The target was uS15, a protein of the small ribosomal subunit of Synechococcus elongatus. Its site was a largely helical surface with adjoining loops, rich in charged side chains.

Target sequence: MSLTQARKQEIFEAYQIHPTDTGSADVQVAVLSERISRLSQHLQQNKKDFASRTGLLRLIGQRKRLLAYILKQDRDRYKALIERLGIRG

Starting antibody Fv: VH: QVQLVQSGAEVKKPGASVKVSCKAFGYTFTLSQIHWVRQAPGQGLEWVGWILPNNGNTNYAQKFQGRVTMTRDTSISTAYMELSRLRSDDTAVYYCARVKPRTEAFDIWGQGTMVTVSS VL: DIQMTQSPSSVSASVGDRVTIACRASESIKNLLNWYQQRPGKAPQLLIYAADLLASGVPSRFSGSGSGTDFTLTINSLQPEDFATYYCQQAQKDPLTFGGGTKLEIK

Backbone model:
């Protein structure tokens, strides 16, 4: 389940510190989290969509790797980000 | 345009409860925490707590723990703060505000809701 | 909890003056310090975030500096609309806390 350009821009603006911060790991985690949320909701209504299930697992893996990178660099940054996105409560 | 619109002023007696609403317009309500901040007449700003609309998680300042409840209804993009067992020193303007993640800056504020607690 | 000490509590100044407001945190908050302006009878408005970044639409006469525990807000060449109360706020950890405010009044 891909995001519209307008939705991606909204997430960038929410999570960026300045307008060119579209490639930071934090922003990428935020975009992935929205995609994961939408795809999870889709699968609740379409339980036999095995292609989307595989896509969901790939997105979760990508987010996990980015979160591990962030944690290694700054534990406080990691904690704040997962709290703001509602990752692992 | 992005804005937060709050419910109208309330007058309450000590011991009562009040529930203030905060409706979001012009942005995706589930993307950011909503914080509540109050200001007693002639005083500074005091943080009450936050709610994350996406999952309903909350965090309250210790002073309000046990008396405040924050909820939301994502279908109407509205956050709520309920404060119980009101006292005269709860008289304040209550603001909701959207936080910009990473900087935790309150970039959009509601207009405020005056809550007056008088005996 | 992180305590925020703001000084002075009030200052009288004239249009065109330069004013500096200080904010000190009880422990390091890195650059996670935000500044707000509150005009009488209005909600606060974000001026500066992350210590030194201007919020959208804020005039360049406002600037912020500092890191760690000591921060300043500077207003160059005061304008009539700048007479308001200013608050700092730490964003390092919950509970989020504010300075006590600085009331900027016309001399």
């Amino acid at each position: 389940m891909s995001l519209t350009q307008a939705r991606k821009q909204e997430i960038f603006e929410a999570y960026q510190i300045h307008p060119t911060d579209t490639g930071s790991a934090d922003v990428q985690v935020a975009v992935l989290s929205e995609r994961i949320s939408r795809l999870s909701q889709h699968l609740q209504q379409n339980k036999k969509d095995f292609a989307s299930r595989t896509g969901l697992l790939r997105l979760i893996g990508q987010r996990k790797r980015l979160l591990a990178y962030i944690l290694k660099q700054d534990r406080d940054r990691y904690k704040a980000l997962i709290e703001r996105l509602g990752i692992r409560g | 345009q992005v804005q937060l619109v709050q419910s109208g002023a309330e007058v309450k007696k000590p011991g009562a409860s009040v529930k203030v609403s905060c409706k979001a317009f012009g942005y995706t309500f589930t993307l950011s925490q909503i914080h509540w901040v109050r200001q007693a007449p002639g005083q500074g700003l005091e943080w009450v707590g936050w709610i994350l609309p996406n999952n309903g998680n909350t965090n309250y300042a210790q002073k309000f723990q046990g008396r405040v409840t924050m909820t939301r209804d994502t279908s109407i993009s509205t956050a709520y703060m309920e404060l119980s067992r009101l006292r005269s020193d709860d008289t304040a303007v209550y603001y909701c505000a959207r936080v910009k993640p990473r900087t935790e800056a309150f970039d959009i504020w509601g207009q405020g809701t005056m809550v007056t607690v008088s005996s | 909890d992180i305590q925020m000490t703001q000084s002075p509590s009030s200052v009288s100044a004239s249009v065109g003056d330069r004013v500096t407001i200080a904010c000190r945190a009880s422990e390091s908050i890195k650059n996670l310090l935000n500044w707000y302006q509150q005009r009488p009878g209005k909600a606060p408005q974000l001026l500066i975030y992350a210590a030194d970044l201007l919020a959208s639409g804020v005039p360049s006469r406002f600037s912020g500096s500092g890191s760690g525990t000591d921060f300043t807000l500077t207003i160059n060449s005061l304008q009539p609309e700048d007479f308001a109360t200013y608050y700092c706020q730490q964003a390092q950890k919950d509970p989020l806390t504010f300075g006590g405010g600085t009331k900027l009044e016309i001399k």

Numbering runs sequentially along each chain. None of these antibodies was made or assayed, so all structures and binding effects are predictions.

## Round 1: heavy-chain Q33Y

Heavy-chain Gln33 hydrogen-bonded to target Arg84 and lay against it. Tyrosine there underperformed the starting design in silico and was dropped. It could not be placed reliably, but a bulky ring may fit poorly where a flexible amide reached the arginine.

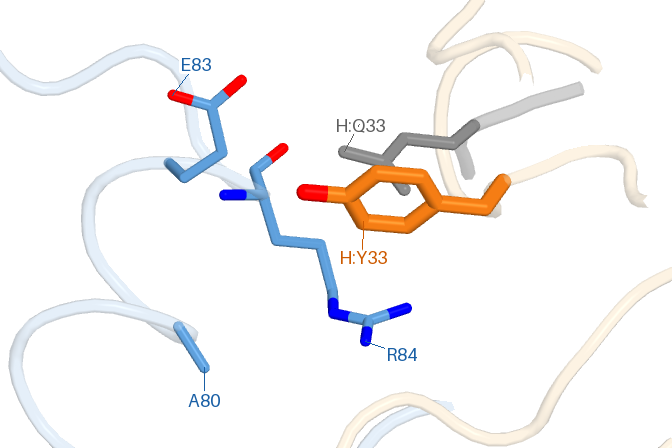
Heavy-chain Q33Y near target Ala80, Glu83 and Arg84, with the old side chain gray, the new one orange and target residues blue. Only one of the repeated predictions is pictured each time, with dashes for its possible hydrogen bonds; the text counts only contacts that most of the models share.

## Round 2: heavy-chain T28D

Aspartate replaced heavy-chain Thr28, which hydrogen-bonded to target Arg7 and Glu10. The mutation was predicted to weaken binding and was set aside. Its geometry was uncertain, though repulsion from target Glu10 is a plausible cause.

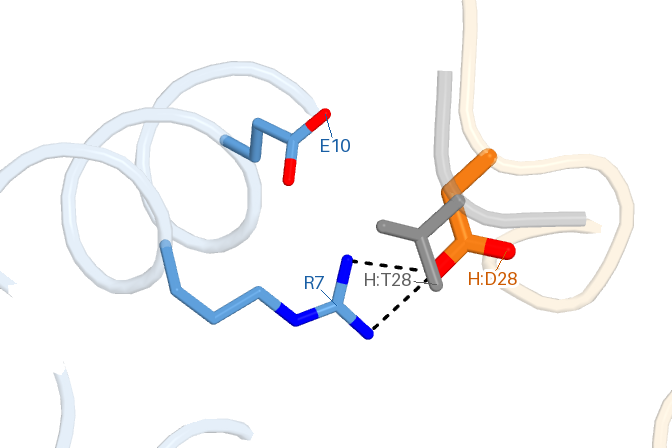
Heavy-chain T28D beside target Arg7 and Glu10.

## Round 3: light-chain Q92R

Light-chain Gln92, which only grazed target Asp76, became arginine. The modelled interface improved, and this became the working design. The arginine rested against target Asp76 and formed salt bridges with both it and Asp74, suggesting that a long, positive side chain suits this acidic patch.

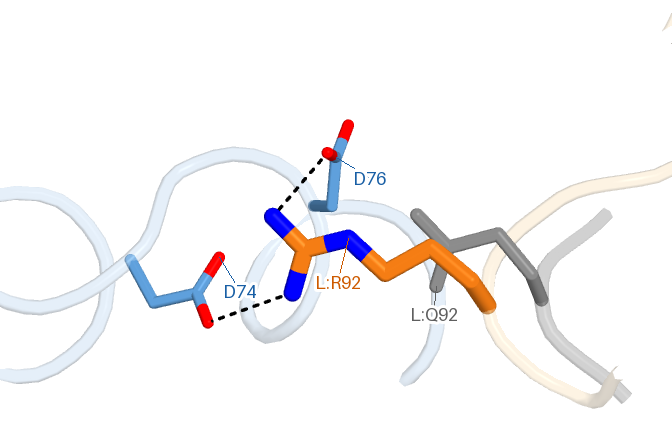
Light-chain Q92R with target Asp74 and Asp76.

## Round 4: heavy-chain Q33H and L52H

Histidines replaced heavy-chain Gln33 and Leu52, both in contact with target Arg84. The pair underperformed the working design in silico and was discarded. Heavy-chain His33 touched target Glu83 and Arg84 without the glutamine's hydrogen bond, while heavy-chain His52 bonded to the target backbone at Arg84 and Gly86. The lost bond may have mattered, but neither mutation was isolated.

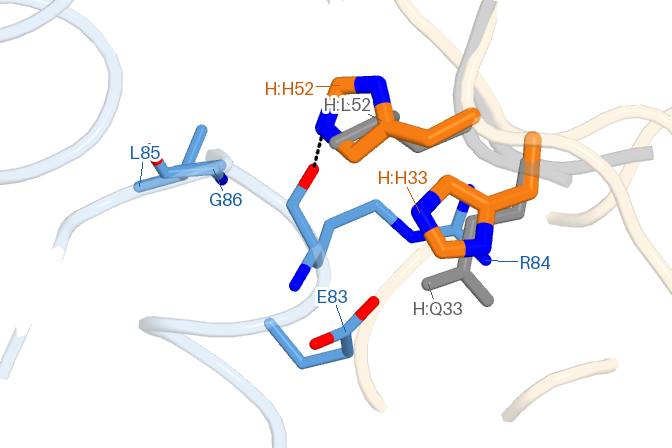
Heavy-chain Q33H and L52H near target Glu83 through Gly86.

## Round 5: heavy-chain L52K

Heavy-chain Leu52, lying against target Arg84, was changed to lysine. This was predicted to impair binding severely, so leucine stayed. No dependable pose emerged, but a positive charge so near an arginine would probably be repelled.

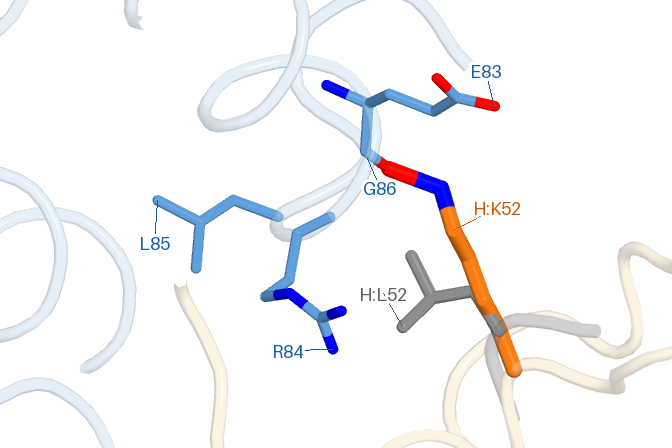
Heavy-chain L52K near target Glu83 through Gly86.

## Round 6: heavy-chain R102Q

Glutamine replaced heavy-chain Arg102, which formed salt bridges with target Asp21 and Asp26, hydrogen-bonded to Ser24 and the Tyr15 backbone, and leaned on Tyr15 and Ile17. The modelled interface deteriorated sharply, and arginine was retained. Although its position was unclear, a shorter, neutral side chain presumably could not sustain that network.

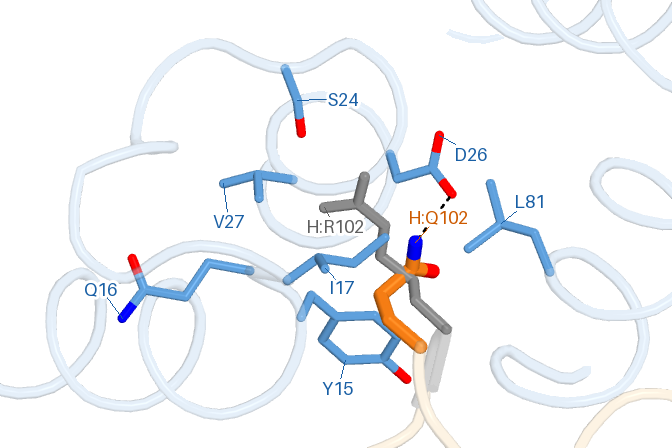
Heavy-chain R102Q among target Tyr15, Ile17, Ser24 and Asp26.

## Round 7: heavy-chain L31V

Heavy-chain Leu31, resting on target Glu10, was shortened to valine. The variant underperformed in silico and was not kept. Valine was not placed with confidence and may simply lack the reach.

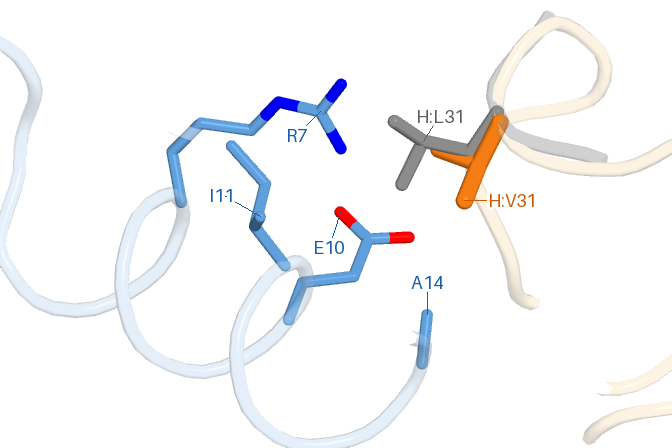
Heavy-chain L31V facing target Arg7, Glu10, Ile11 and Ala14.

## Round 8: heavy-chain H35F and V99L

Heavy-chain His35 and Val99, each just brushing target Arg84, became phenylalanine and leucine. Together they were predicted to strengthen binding greatly, and both entered the working design.

Heavy-chain Leu99 now packed against target Arg84, while heavy-chain Phe35 still hardly reached it. Light-chain Asp94 gained a salt bridge to that arginine and light-chain Lys93 met target Asp76, although heavy-chain Leu52 and light-chain Leu53 lost contacts. Better nonpolar packing around the arginine could explain the gain, but the credit belongs to the pair.

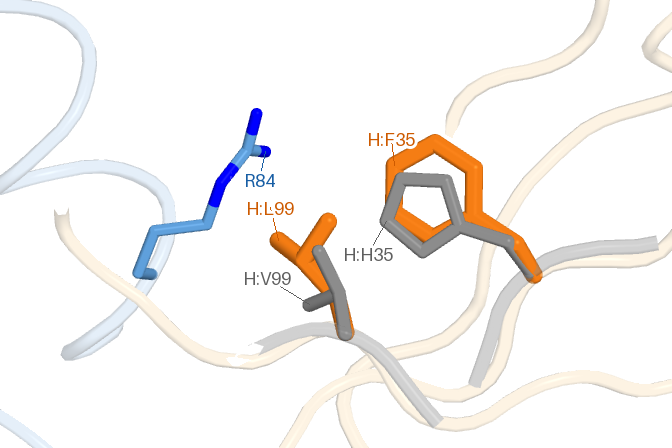
Heavy-chain H35F and V99L with target Arg84.

## Round 9: heavy-chain T28R and T103F

Arginine replaced heavy-chain Thr28, hydrogen-bonded to target Glu10, and phenylalanine replaced heavy-chain Thr103, which touched target Ile17. The combination was predicted to be highly damaging and was dropped. Neither side chain had a trustworthy pose, and either might have been too large.

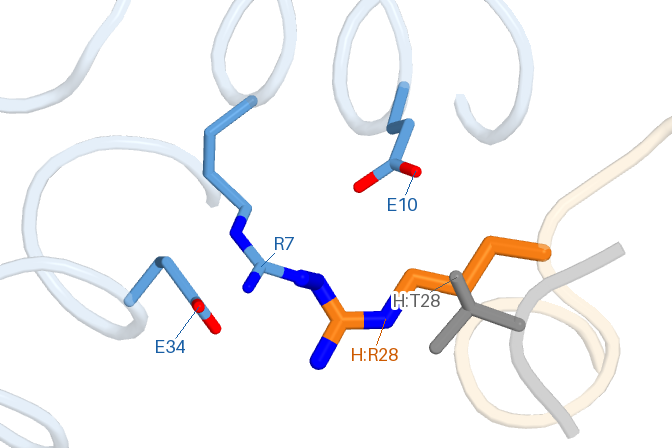
Heavy-chain T28R near target Arg7, Glu10 and Glu34.

## Round 10: light-chain D94Y

Light-chain Asp94 formed a salt bridge with target Arg84 while sitting near the similarly charged Glu83. With tyrosine there, the modelled interface deteriorated markedly, so aspartate remained. The ring reached target Ala80, but Arg84 lost both the bridge and its contact with heavy-chain Leu99. The charge pair was apparently worth more than relief from the nearby acid.

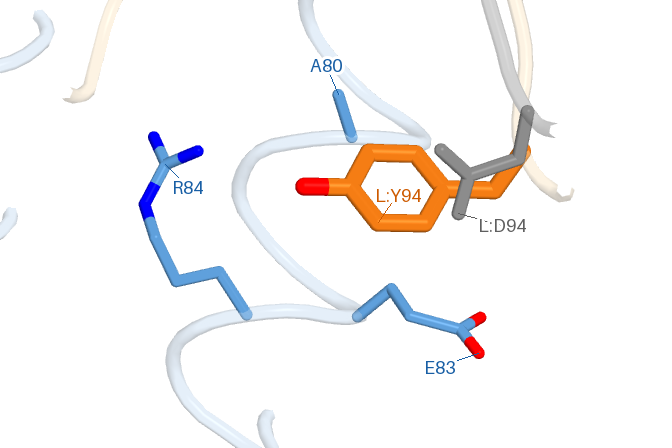
Light-chain D94Y with target Ala80, Glu83 and Arg84.

## Round 11: heavy-chain W50N

Heavy-chain Trp50, which lay against target Glu83, became asparagine. The mutation was predicted to be tolerated, with no clear gain, and was not adopted. Asparagine made no lasting target contact, and heavy-chain Gln33 lost its bond to target Arg84. New contacts may have compensated, including a hydrogen bond from heavy-chain Asn59 to target Glu83.

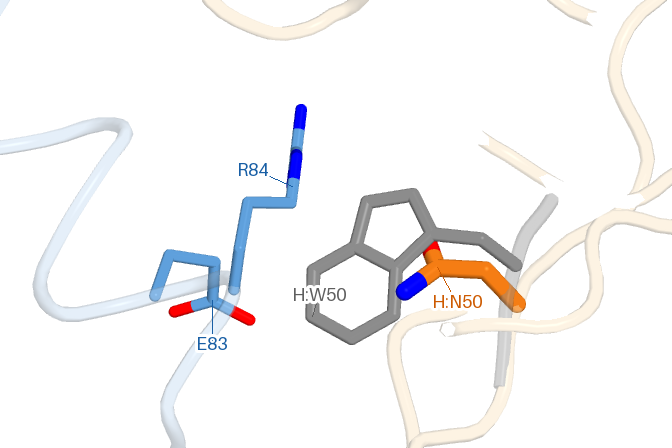
Heavy-chain W50N beside target Glu83 and Arg84.

## Round 12: light-chain K93P

Proline replaced light-chain Lys93, which touched target Asp76. Predicted binding was essentially unchanged, and lysine stayed. Proline met target Ala80 instead, while light-chain Arg92 lost its bridge to target Asp74, so gains and losses may have cancelled.

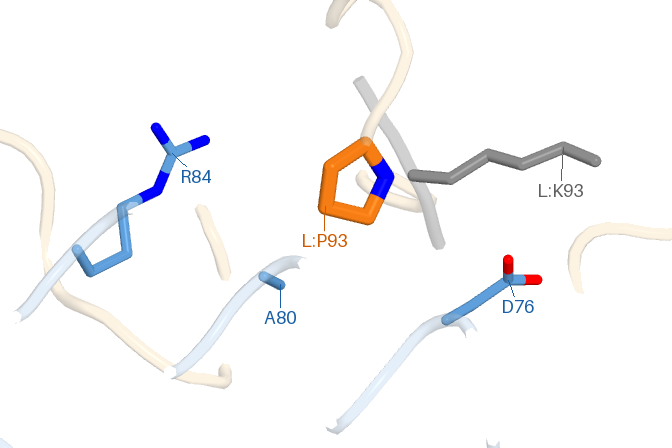
Light-chain K93P near target Asp76, Ala80 and Arg84.

## Round 13: heavy-chain S32V

Heavy-chain Ser32, with no consistent target contact, became valine. The variant outperformed the working design in silico and replaced it. Valine only skimmed target Ala14, so the contacts do not readily explain the gain.

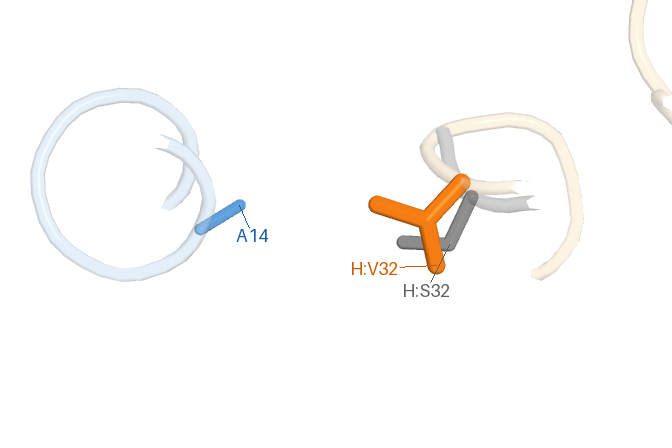
Heavy-chain S32V beside target Ala14.

## Round 14: heavy-chain P101Y

Heavy-chain Pro101 sat against target Tyr15 and Arg84. Tyrosine in its place was predicted to weaken binding substantially and was rejected. No reliable structure showed why, but it may have crowded those residues or altered a loop shape that proline restrained.

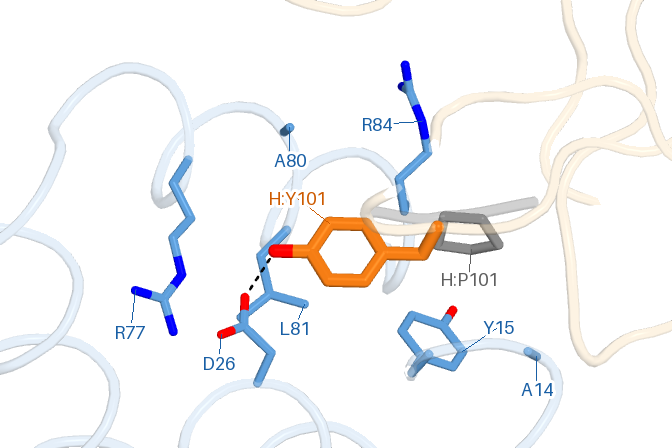
Heavy-chain P101Y among target Tyr15, Arg77, Leu81 and Arg84.

## Round 15: heavy-chain Q33I and light-chain R92Q

Isoleucine replaced heavy-chain Gln33, hydrogen-bonded to target Arg84 and the Glu83 backbone, while light-chain Arg92, paired with target Asp74 and Asp76, reverted to glutamine. The variant underperformed by a wide margin in silico and was discarded. Isoleucine kept only packing against target Arg84, and glutamine offered a hydrogen bond to target Asp76 in place of the salt bridges. Round 3 suggests that the reversion contributed, and the lost heavy-chain bonds may have added to the cost.

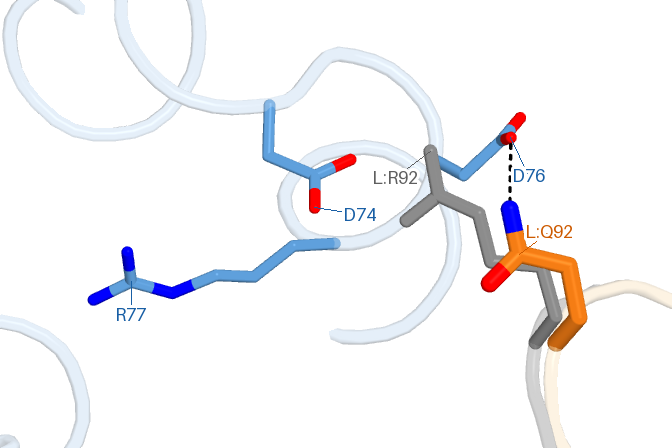
Light-chain R92Q with target Asp74, Asp76 and Arg77.

## Round 16: heavy-chain K100N

Heavy-chain Lys100 hydrogen-bonded to the target backbone at Glu13, Ala14 and Gln16. Asparagine there was predicted to be very damaging, and lysine was kept. The new pose was uncertain, but carbonyls at a helix end tend to welcome a positive charge, and asparagine lacks both lysine's charge and its length.

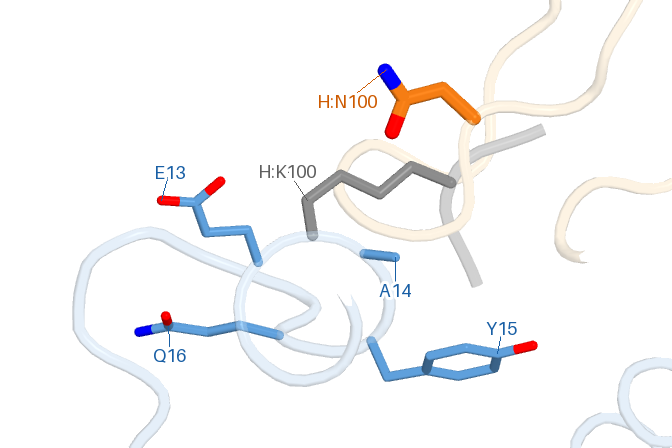
Heavy-chain K100N near target Glu13 through Gln16.

## Round 17: heavy-chain Y27L and W50M

Leucine replaced heavy-chain Tyr27, which scarcely met target Glu10, and methionine replaced heavy-chain Trp50, against target Glu83. The pair was predicted to impair binding strongly and was dropped. Methionine preserved its contact and leucine made no stable one, while heavy-chain Thr28 and Gln33 lost hydrogen bonds involving backbone atoms. Since the tryptophan seemed dispensable in round 11, the tyrosine may have supported its loop, though neither mutation was tried alone.

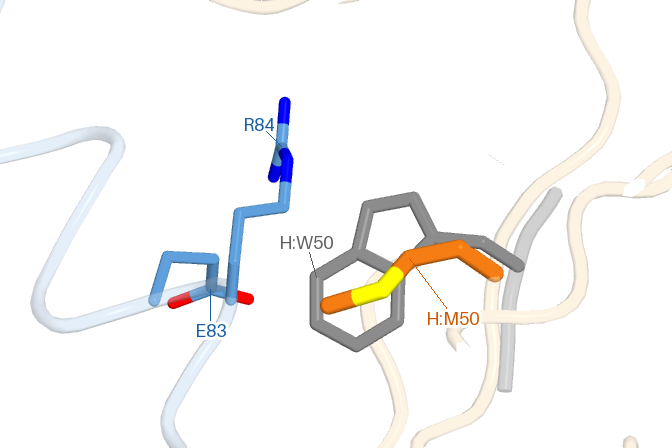
Heavy-chain W50M beside target Glu83 and Arg84.

## The final design

The best design came from round 13 and carried light-chain Q92R with heavy-chain S32V, H35F and V99L. It far outperformed the start in silico, with a confidently modelled interface.

Final sequence: VH: QVQLVQSGAEVKKPGASVKVSCKAFGYTFTLVQIFWVRQAPGQGLEWVGWILPNNGNTNYAQKFQGRVTMTRDTSISTAYMELSRLRSDDTAVYYCARLKPRTEAFDIWGQGTMVTVSS VL: DIQMTQSPSSVSASVGDRVTIACRASESIKNLLNWYQQRPGKAPQLLIYAADLLASGVPSRFSGSGSGTDFTLTINSLQPEDFATYYCQQARKDPLTFGGGTKLEIK

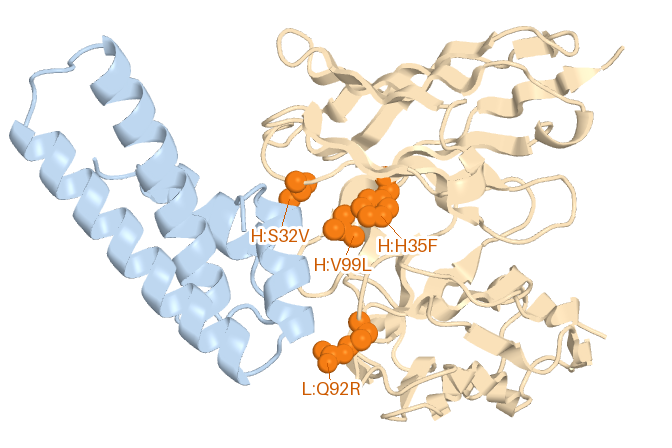
The final complex, with the target pale blue, the antibody pale orange and side chains that differ from the start as orange spheres.

The predictions favored matching the target's charges patch by patch: heavy-chain Arg102 for target Asp21 and Asp26, light-chain Arg92 for target Asp74 and Asp76, and heavy-chain Lys100 for the backbone around target Ala14. Target Arg84 was best served by mixed surroundings, with an acid at light-chain 94, an amide at heavy-chain 33, and nonpolar packing from heavy-chain Pro101 and Leu99, the latter introduced together with Phe35. Near target Glu10 and Ala14, the models preferred heavy-chain Thr28, Leu31 and Val32.

Heavy-chain 50 and light-chain 93 each tolerated a substitution. The predictions argued against adding like charges at heavy-chain 28 or 52, putting tyrosine at heavy-chain 33 or 101 or light-chain 94, and trading the long basic side chains at heavy-chain 100 and 102 or light-chain 92 for shorter, neutral ones.